Redesigning a nanobody against 6,7-dimethyl-8-ribityllumazine synthase

The starting design was a 112-residue nanobody set against a mostly helical patch of 6,7-dimethyl-8-ribityllumazine synthase from Gammaproteobacteria. All structures and outcomes here were computed from modelled interfaces, not measured.

Target sequence: MSKPNIILVVSMFHETIATSLESSAKKYLKFMINDKYEPKIYHVASEVEIPLACQRIFKKDHPDAIVALGSVIKGETDHYDYVCRMVSQGCMQVSLQANKPIGFGILTTHTKQQALARISEENDKAVETVDTILDFLNKIP

Starting nanobody: EVQLVESGGGLVQAGGSLRLSCVASGITIDRRGMAWYRQPPGNERDWVATIGGSYTNYADSVKGRFTVSRDNAKNTLYLQMNSLEPEDTATYYCWDLRRNIWGQGTLVTVSS

The two are predicted to dock like this:
């Protein structure tokens, strides 16, 4: 069985959170696969760009899976609900069209403090998401 | 307060089998990234196997002979070692990524 080819798609809208998620995903992939594993990484400006980026990446790079990373934090407007729906439904649609999994490592929280709690060592969303993808690829190749 | 304790090492003839255990206390190992390493006499510590949720990976030298597994109810990581060779002689350590914690090690000696 060859090593899985996993690509990271990271929204940099919340740069500090995004950088932490990306670093955690890279570290966990190296731990699980090998020290020299270097996932290809794409950065996008916001979460709503993630589904189209994933679609283009599947067609261009042919990875086994994509792990999408980012955060959407509720603001004063109704944009939170629309962004969450667009990114979640868009990723699902792209995943089914490509017949390949997209790990949904995008935090959707009401406060920044809640998002920060999900990038801690004990409760890291990126680690959880990468682990889920590796488990899926292993069990349902 | 957090501890990893290996056991199950010993002397075994080439071709034999051993099962190592790593019991964790002070942490829950459910869905944690963990690994087995080994240190042959006079050499550096080498990676042996890694386990996440269910995904596993092995060093080429042990692939097909060793199996890593986890029993969440017992908070224990296992390494099943089959078809042992003299080159497998080493002190075996379990390791937890998130806490960067090593166990004390258990010695495996494989005689020819």
């Amino acid at each position: 069985m060859s090593k899985p080819n996993i690509i990271l798609v990271v929204s940099m809208f919340h740069e500090t959170i995004a950088t932490s998620l990306e670093s955690s995903a890279k570290k966990y992939l190296k731990f699980m696969i090998n020290d020299k594993y270097e996932p290809k990484i794409y950065h996008v400006a916001s979460e709503v760009e993630i589904p189209l980026a994933c679609q283009r990446i599947f067609k261009k790079d042919h990875p086994d899976a994509i792990v999408a990373l980012g955060s959407v934090i509720k603001g004063e407007t109704d944009h939170y609900d629309y962004v969450c729906r667009m990114v979640s439904q868009g990723c699902m649609q792209v995943s089914l069209q490509a017949n390949k999994p997209i790990g949904f490592g995008i935090l959707t929280t009401h406060t920044k403090q809640q998002a920060l709690a999900r990038i801690s060592e004990e409760n890291d969303k990126a680690v959880e998401t990468v682990d889920t993808i590796l488990d899926f690829l292993n069990k349902i190749p | 307060e957090v501890q990893l304790v290996e056991s199950g090492g010993g002397l075994v003839q080439a071709g034999g089998s051993l099962r190592l255990s790593c019991v964790a206390s002070g942490i829950t190992i459910d869905r944690r990234g963990m690994a087995w390493y080994r240190q042959p006499p006079g050499n550096e510590r080498d990676w042996v196997a890694t386990i996440g949720g269910s995904y596993t990976n092995y060093a080429d030298s042990v692939k097909g002979r060793f199996t890593v597994s986890r029993d969440n109810a017992k908070n224990t990581l296992y390494l099943q070692m089959n078809s042992l060779e003299p080159e497998d002689t080493a002190t075996y350590y379990c390791w937890d990524l998130r806490r960067n914690i090593w166990g004390q090690g258990t010695l495996v000696t494989v005689s020819s």

Numbering runs sequentially along each chain, not by an antibody scheme. Binder residues A35 (CDR1), T50 (CDR2), W95 and L97 (CDR3) gathered around target F31. In CDR2, Y55 lay against target M32 and L134, while G53, S54 and N57 made hydrogen bonds. Binder R32 and R99 formed salt bridges with target E122. Each step modified the best design so far, the incumbent, and was compared with it.

The first step combined A35L in CDR1 with G52R in CDR2, and predicted affinity fell sharply. A35 had rested on target F31, and G52 had grazed target Y28, M32 and D131. The variant could not be placed reliably. Either larger side chain may have crowded the interface.

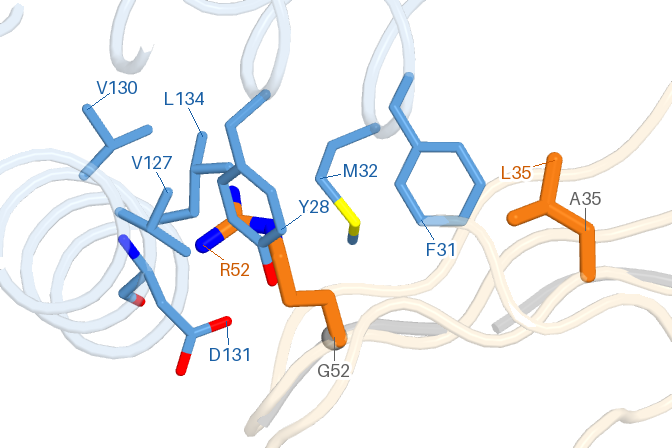
G52R and A35L laid onto the earlier pose near target Y28, F31, M32 and D131, with old side chains gray, new ones orange and target residues blue. Dashes in these pictures mark polar contacts in a single prediction; only those that persist from model to model count as bonds in the text.

For T50Y in CDR2, the prediction was much weaker binding. Threonine had fitted against target F31 and M32, whereas tyrosine gave no dependable pose, suggesting too little room for a ring.

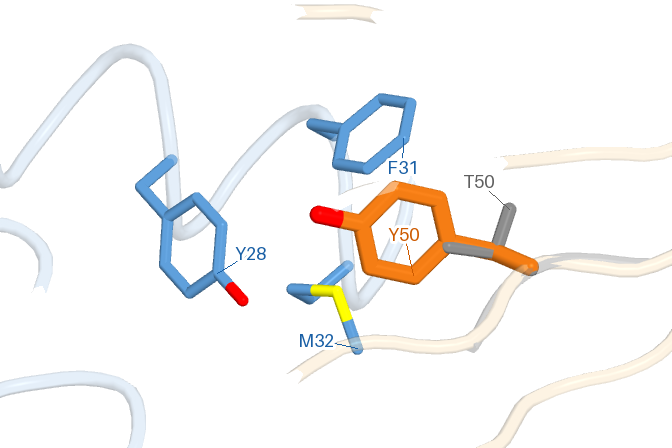
T50Y laid onto the earlier pose beside target Y28, F31 and M32.

The R32K variant, altered in CDR1, was predicted to bind about as tightly as the incumbent, which stayed. Lysine lost arginine's salt bridge to target E122 and only brushed E122 and Y28, so that bridge appeared dispensable.

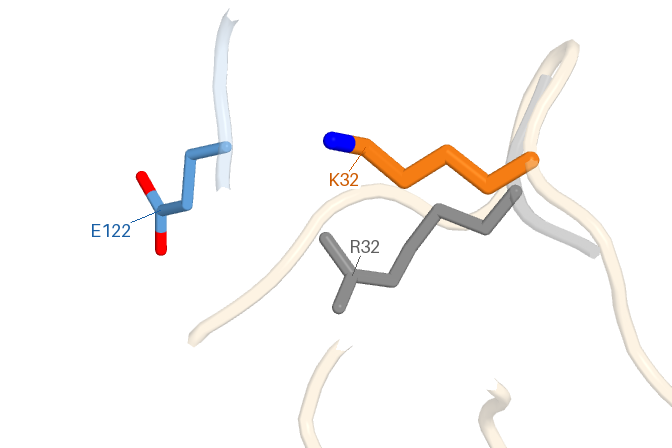
R32K beside target E122.

With G53D in CDR2, modelled affinity dropped steeply. The glycine backbone had hydrogen-bonded to target D131, and the variant had no credible placement. Putting one carboxylate near another was a plausible cause.

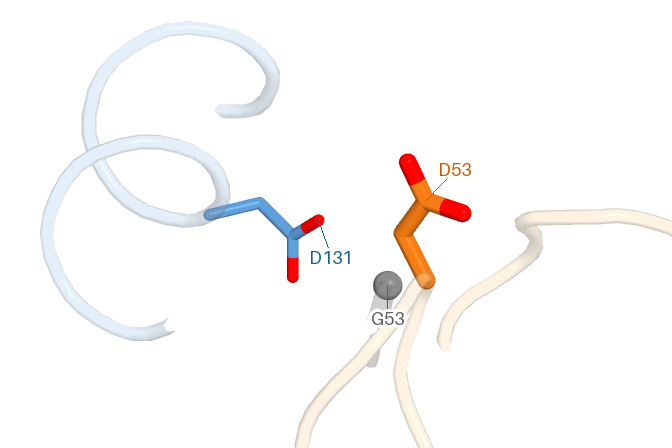
G53D beside target D131.

For G33F in CDR1, computed binding was greatly weakened. Glycine had lightly touched target Y28 and F31. No trustworthy complex emerged with phenylalanine, perhaps because its ring could not fit beside theirs.

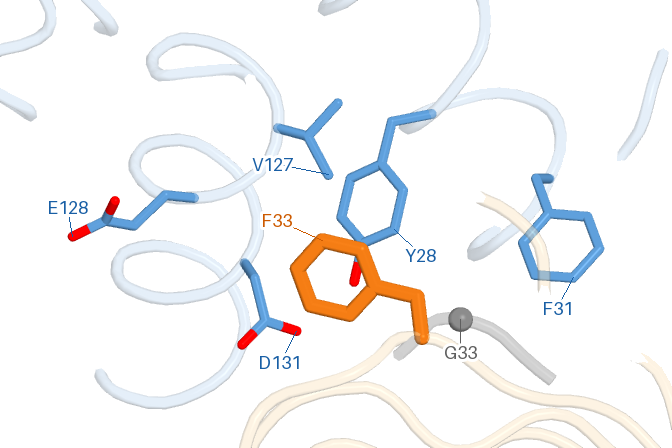
G33F near target Y28, F31 and V127.

The variant carrying R32Y and N57G was expected to bind less tightly. The arginine had paired with target E122, and the asparagine had hydrogen-bonded to the backbone of target M32 and I33. The new pose was uncertain, and neither replacement could be singled out.

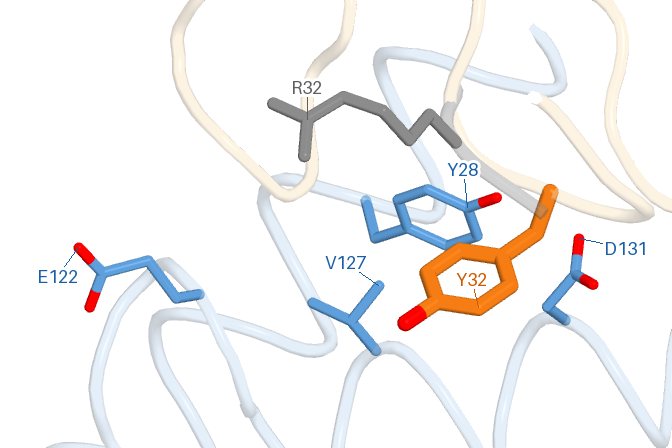
R32Y near target Y28, E122, V127 and D131.

Following L97Y in CDR3, predicted affinity rose greatly, and this became the incumbent. Like leucine, tyrosine packed against target Y28 and F31, but its broad ring probably suited those aromatic neighbours better. The binder's G33 backbone gained a hydrogen bond to target Y28, and binder R98 gained a salt bridge to target D131, while G53 lost its bond to D131.

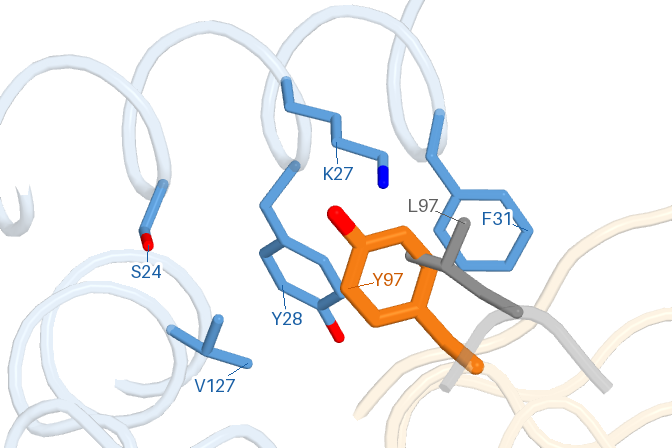
L97Y among target K27, Y28, F31 and V127.

For S54R in CDR2, the prediction was far weaker binding. Serine had hydrogen-bonded to target D135 and N138 through both side chain and backbone, and rested against K139. Arginine bonded instead to target D131 and T132 in a shifted pose, and the bond from binder G33 to target Y28 disappeared. The long side chain seemed unable to use serine's niche.

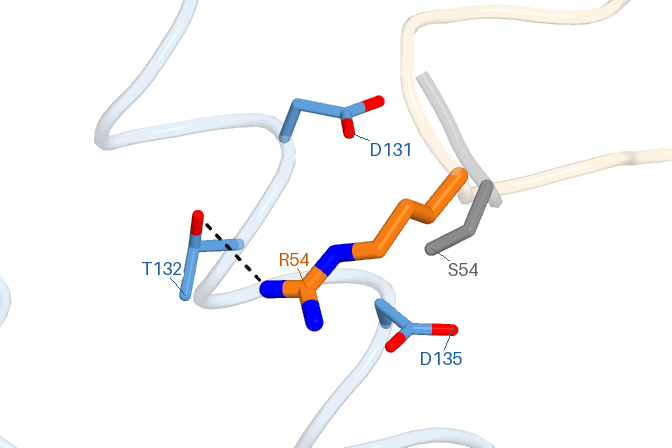
S54R near target D131, T132 and D135, with the old binder laid onto the new pose.

The A35M and S54Y variant was modelled as binding much less tightly. Methionine still met target F31, but tyrosine merely lay against target D135, without serine's hydrogen bonds. Binder G33 and R98 also lost polar contacts. The missing serine network was a likely contributor, though the replacements were not separated.

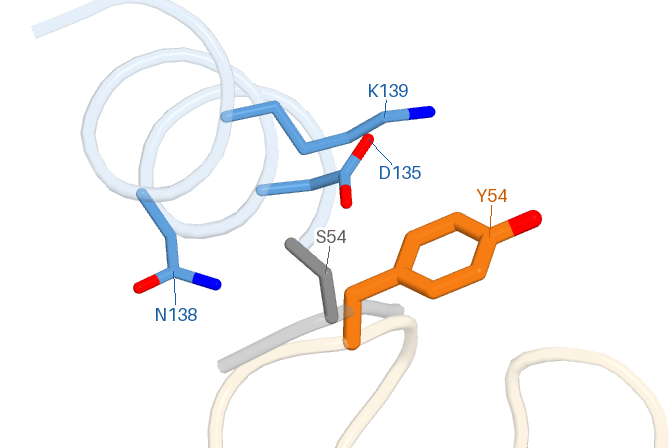
S54Y beside target D135, N138 and K139.

After Y97N, computed affinity decreased sharply. Asparagine kept contact with target F31 but not Y28, and the bonds that binder G33 and R98 had gained with tyrosine were lost. A small polar side chain apparently could not stand in for the ring.

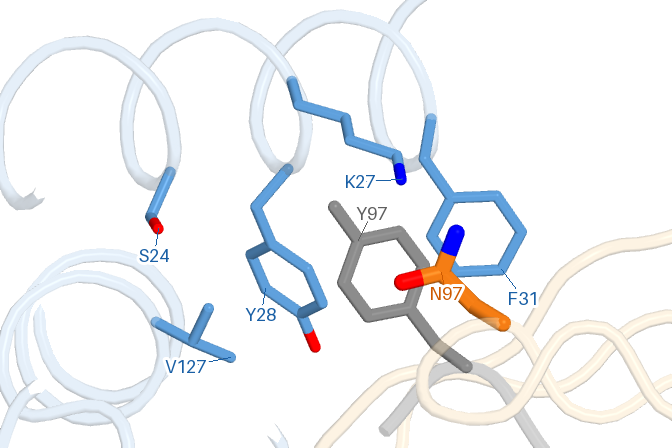
Y97N near target K27, Y28 and F31.

For G33V with Y97F, predicted binding was much weakened. G33 had hydrogen-bonded to target Y28, and Y97 had packed against Y28 and F31. With no reliable pose, the effect of losing the hydroxyl could not be told apart from that of adding valine's bulk.

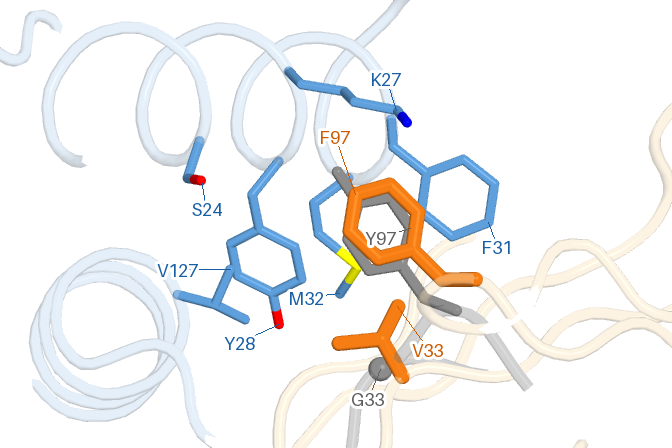
Y97F and G33V near target K27, Y28, F31 and M32.

The variant with G33A and G53Y was predicted to bind far less tightly. Alanine packed on target Y28 and F31 in place of glycine's hydrogen bond. Tyrosine lay on target D135, which G53 had only skimmed, and its backbone bonded to D131. However, binder S54 lost a backbone bond to D135, and R98 lost its links to target E122 and D131. The added bulk may have unsettled neighbouring contacts.

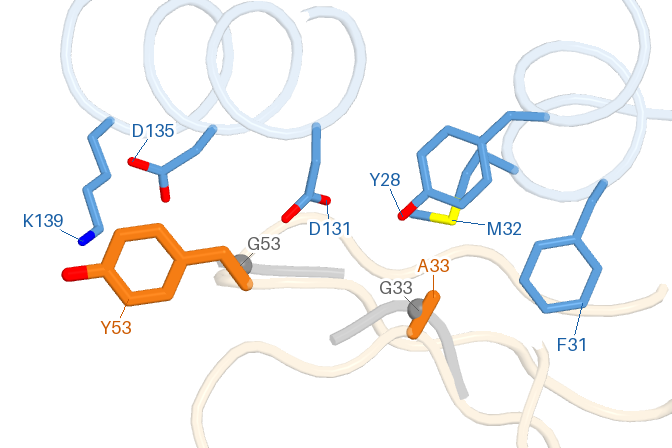
G33A and G53Y near target Y28, F31, D131 and D135.

With R32I in CDR1 and N100E in CDR3, modelled affinity increased, and both were carried forward in the new incumbent. By then R32 had only grazed target Y28, whereas isoleucine nestled against Y28, V127, E128 and D131. N100 had lacked a steady partner, and glutamate formed a salt bridge with target K27, although it sat near the like-charged E121. Binder R31 gained salt bridges to target D131 and D135 as R98 let go of D131. Better packing and charge pairing could both have contributed.

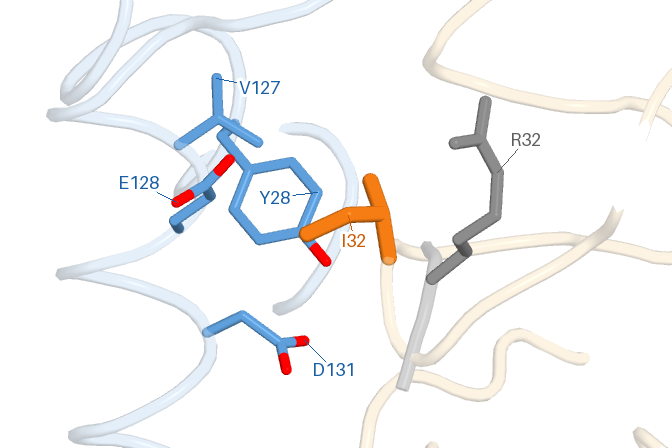
R32I against target Y28, V127, E128 and D131.

For Y55W in CDR2, predicted binding was essentially unchanged, and the incumbent was retained. Tryptophan kept tyrosine's packing on target P4, M32 and L134, reached M1, and hydrogen-bonded to the M32 backbone. The site seemed to accept either ring without rewarding the extra contacts.

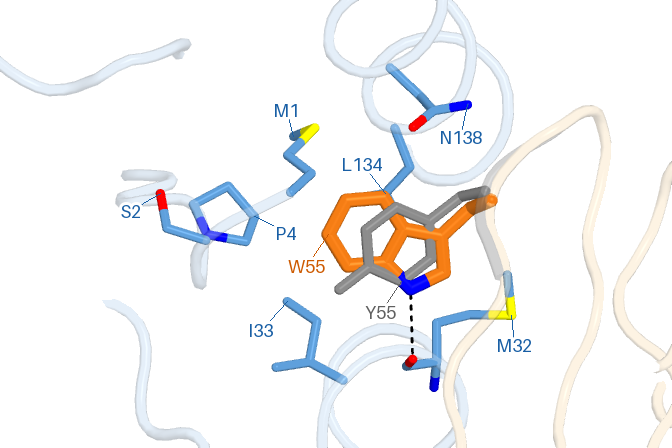
Y55W near target M1, P4, M32 and L134.

The G33V variant was expected to bind much less tightly. Valine packed on target Y28 and F31, but the backbone bond to Y28 vanished. Binder I32 also left Y28, and R31 lost its bridge to target D131, as though the branched side chain had wedged CDR1 away.

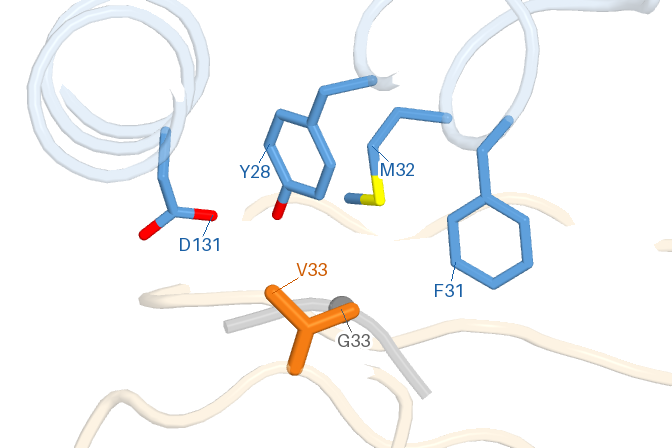
G33V near target Y28, F31, M32 and D131.

Following G33A, computed affinity fell steeply. Alanine preserved the backbone bond to target Y28 and added packing on Y28, F31 and M32, while binder R31 lost its packing on target D135. These contacts hardly explained so large a fall, though every side chain tried here was consistent with a need for glycine's small size or backbone freedom.

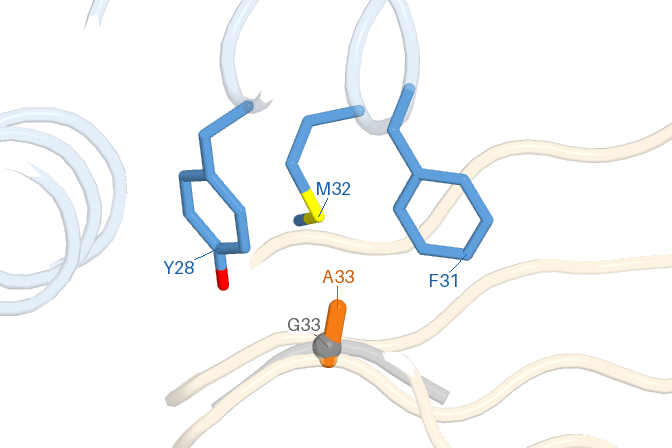
G33A beside target Y28, F31 and M32.

For G52T in CDR2, the prediction was greatly weakened binding. Threonine packed against target M32 and D131, which glycine had scarcely reached, and hydrogen-bonded to D131. But binder G53 lost the backbone bond to D131 that it had regained in the incumbent, and R31 came off its packing on target D135. The side chain probably disturbed a close-fitting loop.

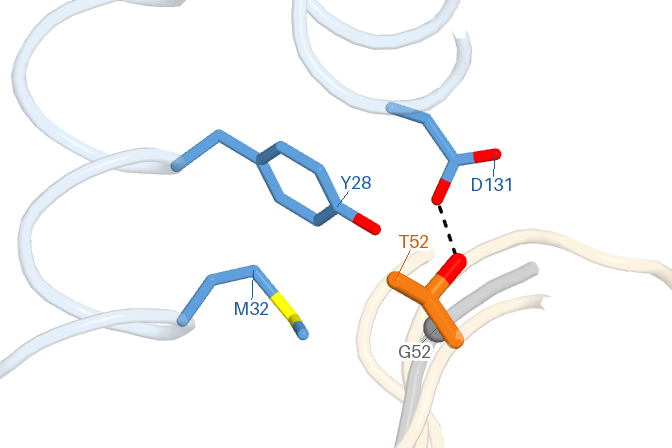
G52T near target Y28, M32 and D131.

The variant with S54H and R98S was predicted to bind less tightly. Histidine kept much of serine's network but lost the side-chain bond to target N138. R98 had bonded to the backbone of target E122 and formed a salt bridge with E128, whereas serine only skirted E121 and E122. Binder R31 also lost its bridge to target D131. Either replacement could have been responsible.

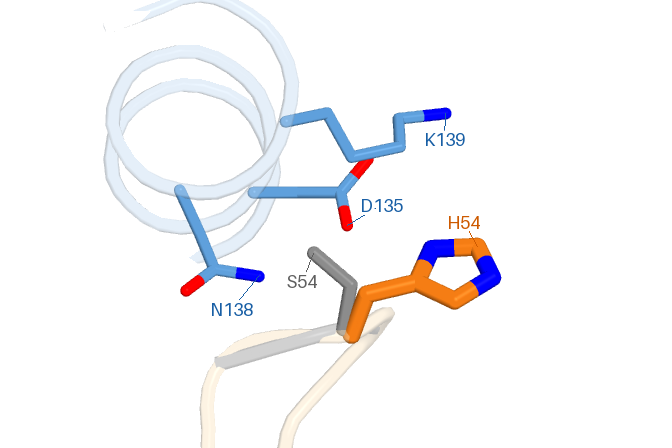
S54H beside target D135, N138 and K139.

The best design overall carried R32I, L97Y and N100E. It was predicted to bind far better than the start, with a confidently modelled interface.

Final nanobody: EVQLVESGGGLVQAGGSLRLSCVASGITIDRIGMAWYRQPPGNERDWVATIGGSYTNYADSVKGRFTVSRDNAKNTLYLQMNSLEPEDTATYYCWDYRREIWGQGTLVTVSS

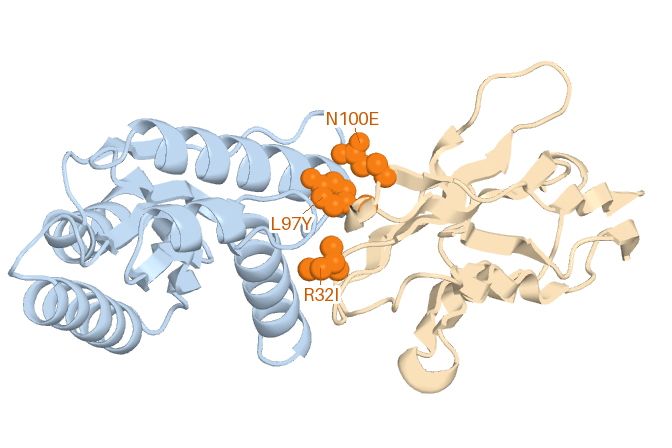
The final complex, with the target pale blue, the binder pale orange and side chains that differ from the start as orange spheres.

The predictions favored close packing around target Y28, F31 and M32. Tyrosine at binder position 97 gave the clearest benefit, and in the final model it also packed on target K27 and V127 and hydrogen-bonded to the Y28 backbone. Binder A35, T50 and W95 completed the cover over F31, and either tyrosine or tryptophan served at position 55. Isoleucine at binder position 32 and glutamate at 100, facing target K27, were favored as a pair.

Around this core, the favored design met target D131, D135 and E128 with binder R31 and R98, bonded to target D135 and N138 through a small serine at 54, and held the target backbone with N57. The models argued for keeping glycine at binder positions 33, 52 and 53, and against bulk at 50 or 54, an acid at 53 or a small polar residue at 97. Contacts gained by enlarging the glycines never translated into better predicted binding.